# Fitting a helical minibinder to a Hyphomicrobiales dehydratase

The binder covered a stretch of strands and loops on its target, a dehydratase from Hyphomicrobiales, where exposed hydrophobic side chains lay among arginines. It was an 82-residue minibinder with two helices joined by a loop. All structures and binding outcomes described here were computed predictions, not measurements.

Target sequence: MSDQSYFELLQPGIVTQIGSHTFERREVIDFATKYDPQPFHLSDDAAKNSLFGGLCASGWHTASVWMRLNVDNGRAALIEALNYKGPPPVTGISPGVRNIRWTHPVFVGDTIRYQNTTTDKRPMASRPGWGIASSKAEGFNQDGKLVFTQEGSLFLRVD

Starting binder sequence: SKADDEAELREMLGIAKENLQVLQSFQRAARAMLEKASKGKTEESKERAKALKARLKSLRKQIKEQRAVIKELEEMIKEAAQ

In silico complex, binder last:
């Protein structure tokens, strides 16, 4: 047990909760003003007349909150779920995320709960001592509706 | 298998190259907008030029980082292909 590496303990199917965030009006408008200034992210009047029907956060805002929660809490949550006691895992590059989807609007006042699921792990035959772990991220609003999903991979040492 | 590694790495490389192309298109657009704003004499034009210069510095850093990711993926692919 104590001799197993982080990689050895990692299992597909493990779900970790990494935190929640309530999207308040001021931050929604502030983010959109800087990064995604669509009218329906900036004013109630524009949003009421849009396909969304209400003031909503930029999709990039919801993804950015996932990144913040993942950086703050993601490793610790997984270490705890695995009951891992060893040194911090050694990681390589992140090749980026893929298949980002914003599946439902995040309205001002919504609380989004974020979770990560390990979907695969495998050692690399071409680079001994390294492996690839794959995961998906999901965000759910207070009604349990999926609002955000994406996929990612991470290179890490297997020992 | 090495063949499985190579296939997955090539998919990752494709995504990374697409991301680089997007960053480069943003850089070209920001450069064009900076050239136009720099010809203006108003305070608004000067503030816009300042913001575009800051964005171009950020884009240059992001492009450099993305090129490094691509180079590492290409090296991994060579190892996988022997």

Target residues are labelled as such throughout, and all other residues belong to the binder.

## The hydrophobic patch and its charged rim

The predicted outcome of valine in place of Glu8, on the first helix, was no real change in binding. The glutamate had formed a salt bridge with target Arg122, whereas valine only grazed target Arg122 and Ile132. Farther along the helix, Phe26 gained a contact with target Trp60. The salt bridge seemed dispensable, and the starting sequence remained the template, meaning the best design so far and the basis for the next.

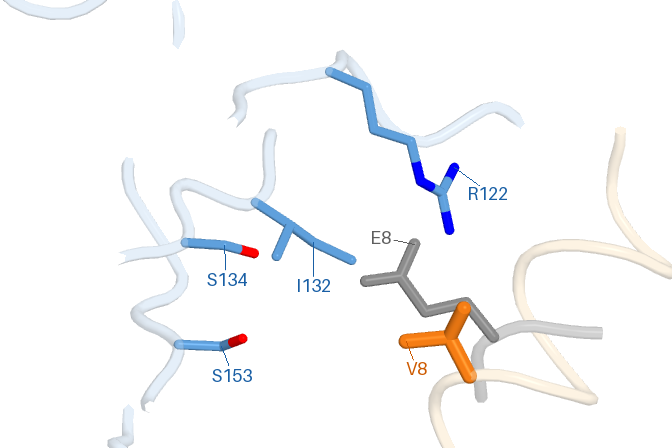
Valine (orange) in place of Glu8 (gray), with target Arg122, Ile132, Ser134 and Ser153 in blue. Here and below, any dashes link polar atoms that lie close in one sampled model; the discussion ignores those that don't recur across predictions.

Phenylalanine in place of Glu72, on the second helix, yielded a looser predicted binder. Glu72 had rested against target Ile93 while pairing with target Arg127. With phenylalanine, the binder could not be placed reliably, so there were no new contacts to inspect. A rigid ring may have fitted poorly where a flexible polar chain had lain, and the substitution was dropped.

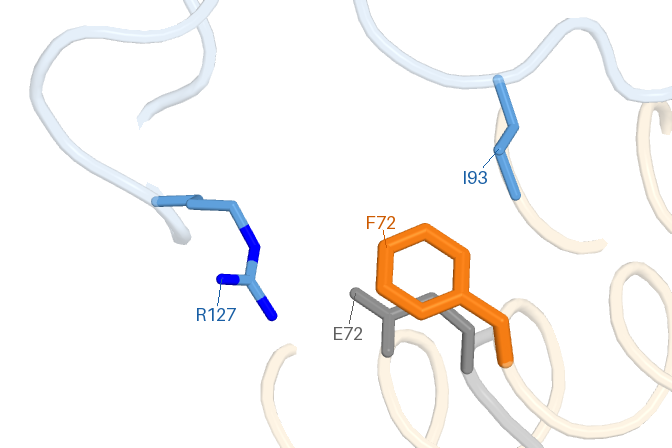
Phenylalanine in place of Glu72, with target Ile93 and Arg127.

For tyrosine in place of Glu65, also on the second helix, predicted binding was flat. The glutamate had no consistent partner, and tyrosine merely brushed target Ile93 and Ser94. The ring probably buried too little surface to matter, and the template stayed as it was.

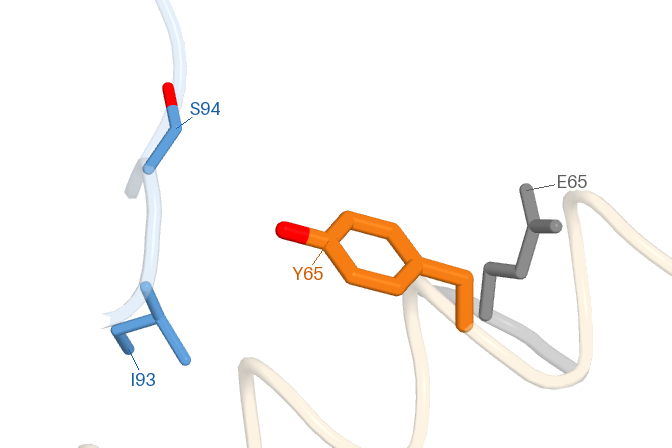
Tyrosine in place of Glu65, with target Ile93 and Ser94.

Per the model, combining valine in place of Glu8, isoleucine in place of Val22, serine in place of Met33 and arginine in place of Glu79 probably boosted affinity. Ile22 reached target Trp60, where the shorter valine had made no steady contact. Val8 gave up the salt bridge to target Arg122, Arg79 gave up the one to target Arg127, and position 33 had no regular partner before or after.

Elsewhere, Leu9 met target Met124, and Ile15 and Ala16 settled against target Pro95, while Lys2 left target Ala125 and Met76 left target Arg127. Extra hydrocarbon against the tryptophan ring was a plausible benefit, but only Val8 had been tried alone, to no clear effect, so no single substitution could be credited. All four entered the template.

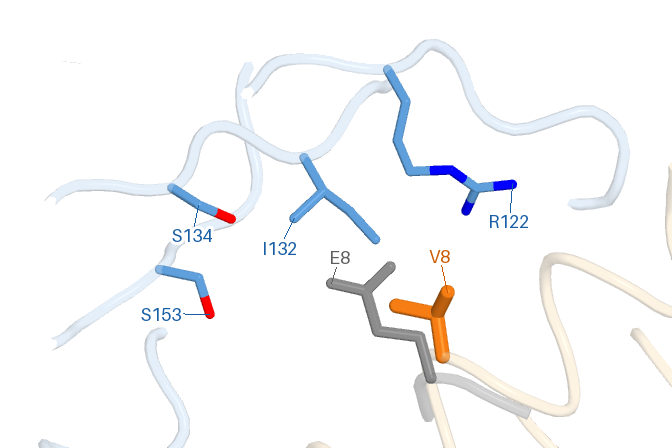
Valine in place of Glu8, with target Arg122, Ile132, Ser134 and Ser153.

The predicted outcome of isoleucine in place of Leu73, on the second helix, was a gain in binding. Leucine had lain against target Ile93 and Phe155, while isoleucine lay against target Ile93 and Pro95. These side chains are the same size but branch at different carbons, so the gain probably came from shape. Ile73 was carried forward.

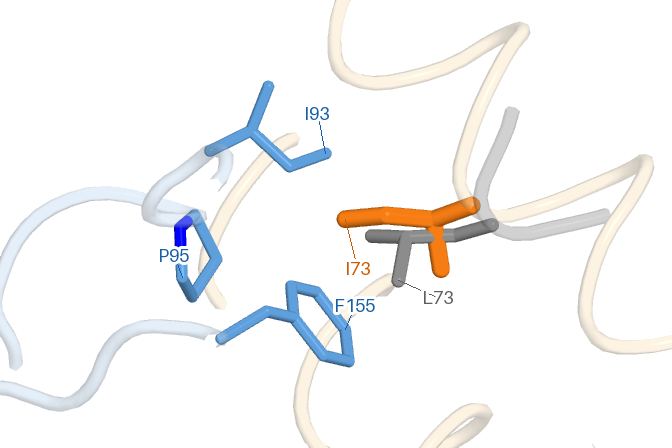
Isoleucine in place of Leu73, with target Ile93, Pro95 and Phe155.

## Toward the binder's connecting loop

Aspartate in place of Arg55, on the second helix, yielded a far tighter predicted binder. Arginine had touched target Tyr35 but held its positive charge near target Lys34. Aspartate kept the tyrosine contact, added a hydrogen bond to it, and formed a salt bridge with the lysine. On the first helix, Ala30 now met target Tyr35, and Ser33 both touched target Lys34 and hydrogen-bonded to its backbone. Turning repulsion into attraction apparently seated this whole end of the binder, and the design became the template.

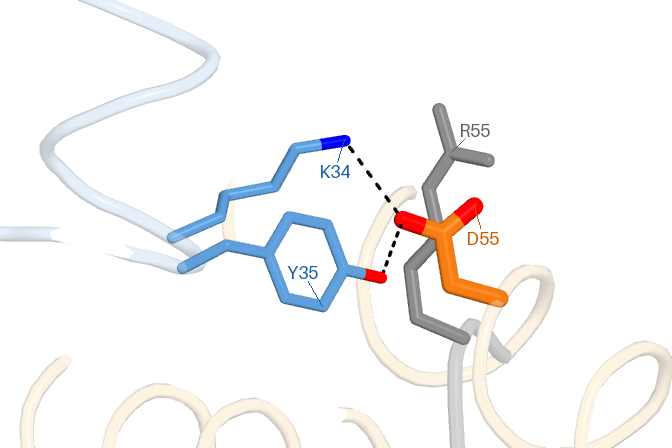
Aspartate in place of Arg55, with target Lys34 and Tyr35.

With lysine in place of Gly40, modelled binding was flat. Neither residue made lasting contact with the target from this loop position, so the new charge presumably had nothing to act on. The template kept its glycine.

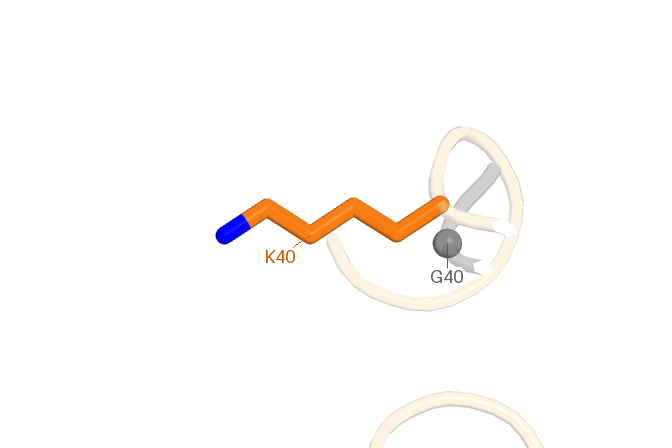
Lysine in place of Gly40, with no target residue near enough to draw.

## Along both helices

Per the model, a design with tyrosine in place of Ala16, glutamate in place of Ile22, arginine in place of Leu52 and isoleucine in place of Ala80 probably lowered affinity sharply. In the template, Ala16 sat against target Pro95, Ile22 against target Trp60 and Leu52 against target Lys34, while Ala80 grazed target Ser126. The new design had no dependable bound arrangement and was discarded. Tyrosine may have crowded the proline, glutamate may have spoiled a hydrophobic contact, and arginine may have repelled the lysine, but these effects could not be separated.

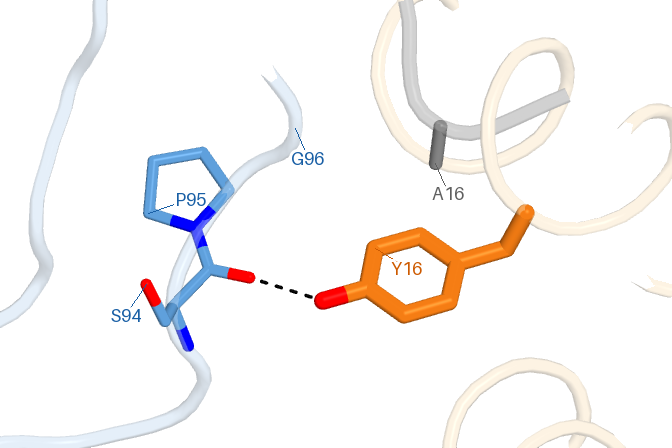
Tyrosine in place of Ala16, with target Ser94, Pro95 and Gly96.

The computed outcome of phenylalanine in place of Met12, on the first helix, was no real change in binding. Methionine already covered target Pro95, Ile132 and Phe155. The ring kept those contacts and added target Ser153, while neighbouring Glu11 lost its salt bridge to target Arg98. Either large hydrophobic side chain seemed adequate, and Met12 stayed.

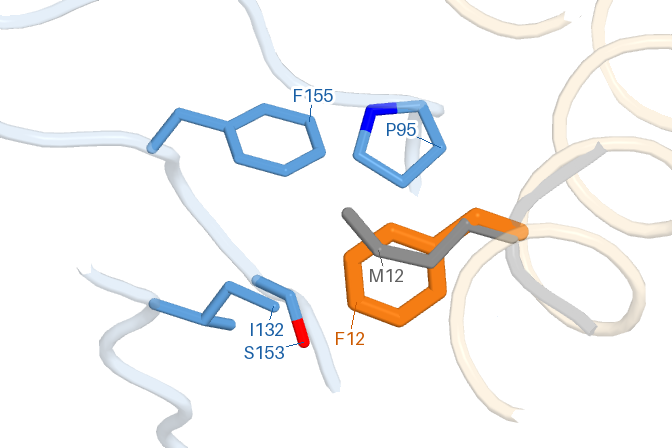
Phenylalanine in place of Met12, with target Pro95, Ile132, Ser153 and Phe155.

Leucine in place of Arg48, on the second helix, yielded a tighter predicted binder. Arginine had touched target Thr33 and Lys34, whereas leucine touched only the lysine. A neutral side chain can lie along a lysine's hydrocarbon stem without bringing a second positive charge close, which may explain a gain despite the lost contact. Leu48 joined the template.

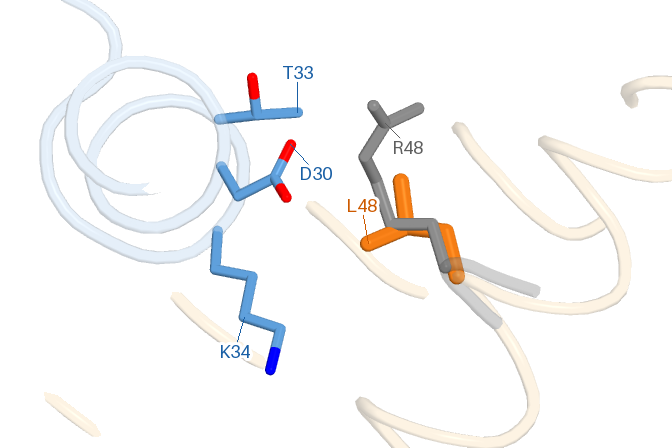
Leucine in place of Arg48, with target Asp30, Thr33 and Lys34.

For histidine in place of Ser1, leucine in place of Asp5, tyrosine in place of Ala51 and glutamine in place of Leu59 together, predicted binding was far down. Ser1, Ala51 and Leu59 had only skimmed target Ala125, Lys34 and Tyr35, respectively. Asp5 had been much more involved: it paired with target Arg122, lay against target Met124 and Ser126, and hydrogen-bonded to the backbone of target Ala125 and Ser126 and to that serine's side chain.

Leucine can make none of those polar bonds, so it was a natural suspect. However, the new complex was too uncertain to interpret, and the other substitutions could have contributed. None was kept.

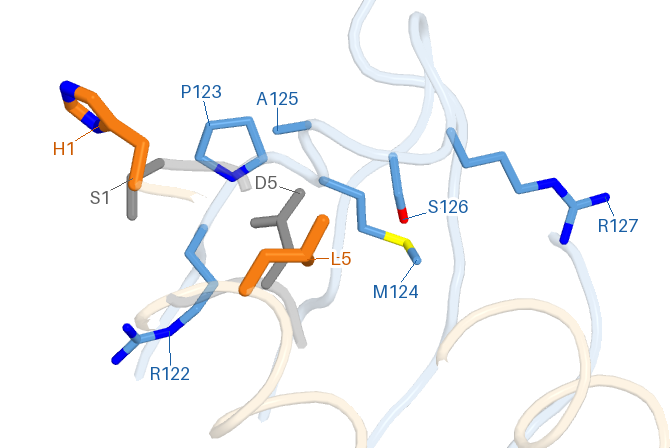
Leucine in place of Asp5 and histidine in place of Ser1, with target Arg122 through Arg127.

## Around the target's arginines

Per the model, phenylalanine in place of Met12, now on the template carrying Leu48, probably did not alter affinity. Again the ring added target Ser153 to the contacts with target Pro95, Ile132 and Phe155, and again Glu11 parted from target Arg98. The distant change at position 48 apparently had no bearing on this site, and methionine remained.

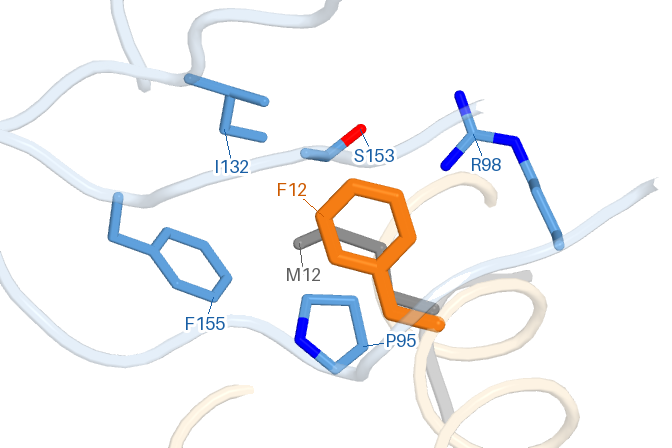
Phenylalanine in place of Met12, with target Pro95, Arg98, Ile132, Ser153 and Phe155.

The predicted outcome of glutamine in place of Glu72 was essentially unchanged binding. Glutamine, similar in shape but uncharged, stayed against target Ile93 and lost the salt bridge to target Arg127. This suggested that phenylalanine had fared worse here because of its bulk or nonpolar character rather than the missing charge. The template retained Glu72.

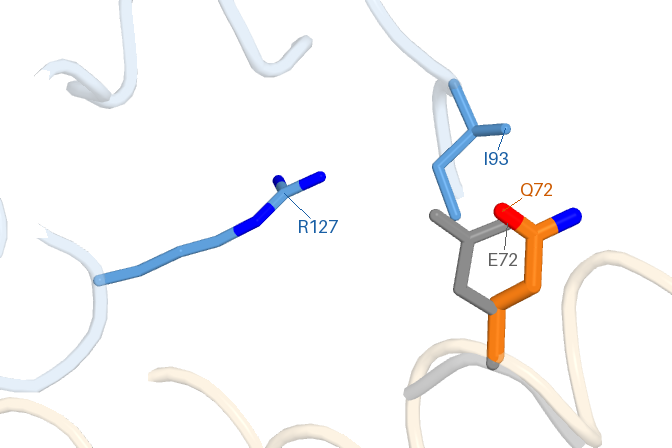
Glutamine in place of Glu72, with target Ile93 and Arg127.

Aspartate in place of Glu11, on the first helix, yielded a binder predicted to be equivalent to the template. Both acids formed a salt bridge with target Arg98, whose long, flexible side chain could presumably accommodate a partner one carbon shorter. The substitution was not adopted.

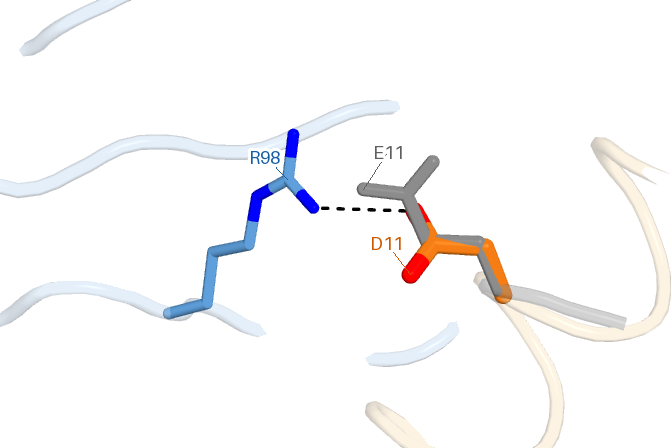
Aspartate in place of Glu11, with target Arg98.

With tryptophan in place of Val8, methionine in place of Ile15, valine in place of Ala51 and isoleucine in place of Leu59, computed binding was steeply down. Trp8 kept the contact with target Arg122 and added target Ile132. Met15 kept target Pro95 and Arg98 and added target Gly96 and Val97. Positions 51 and 59 still only brushed target Lys34 and Tyr35, respectively. These contacts did not explain the loss, a reminder that touching more of a target need not mean fitting it better. The design was set aside.

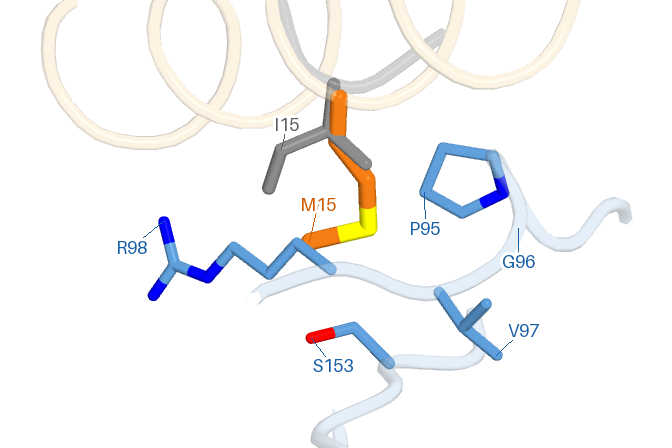
Methionine in place of Ile15, with target Pro95, Gly96, Val97, Arg98 and Ser153.

## The whole interface

The best design overall was the template that gained Leu48, and it was predicted to bind far better than the start. It carried Val8, Ile22, Ser33, Leu48, Asp55, Ile73 and Arg79.

Final binder sequence: SKADDEAVLREMLGIAKENLQILQSFQRAARASLEKASKGKTEESKELAKALKADLKSLRKQIKEQRAVIKEIEEMIKRAAQ

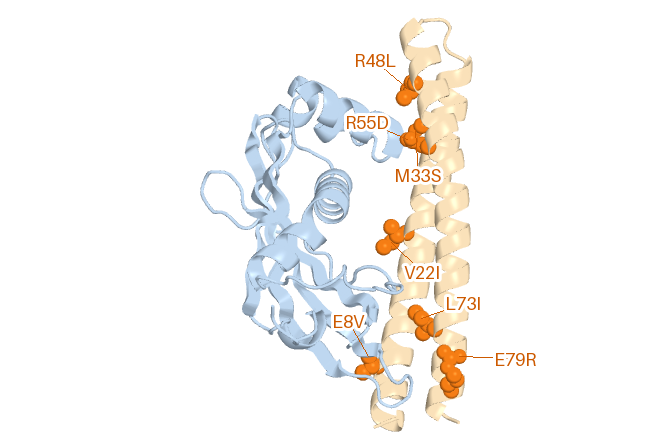
The final complex, with the target in pale blue, the binder in pale orange and side chains that differ from the start as orange spheres.

The predictions favored a binder that complemented target Lys34 and Tyr35, with a short acid at position 55, leucine at 48, and arginine at neither. They also favored a long hydrophobic face: Leu9, Met12 and Met76 on target Phe155, Ile15 and Ala16 on target Pro95, Ile73 on target Ile93, and Ile22 and Phe26 on target Trp60. Asp5, Asn19, Ser33 and Gln66 supplied hydrogen bonds to the target's backbone, although their individual worth was not isolated.

There was predicted latitude for glutamate or valine at position 8, either acid at 11, methionine or phenylalanine at 12, and glutamate or glutamine at 72, where phenylalanine was disfavored. More tentatively, since the evidence came from combined substitutions, the predictions favored keeping Asp5, leaving positions 16 and 51 small, and avoiding charge at 22 and 52.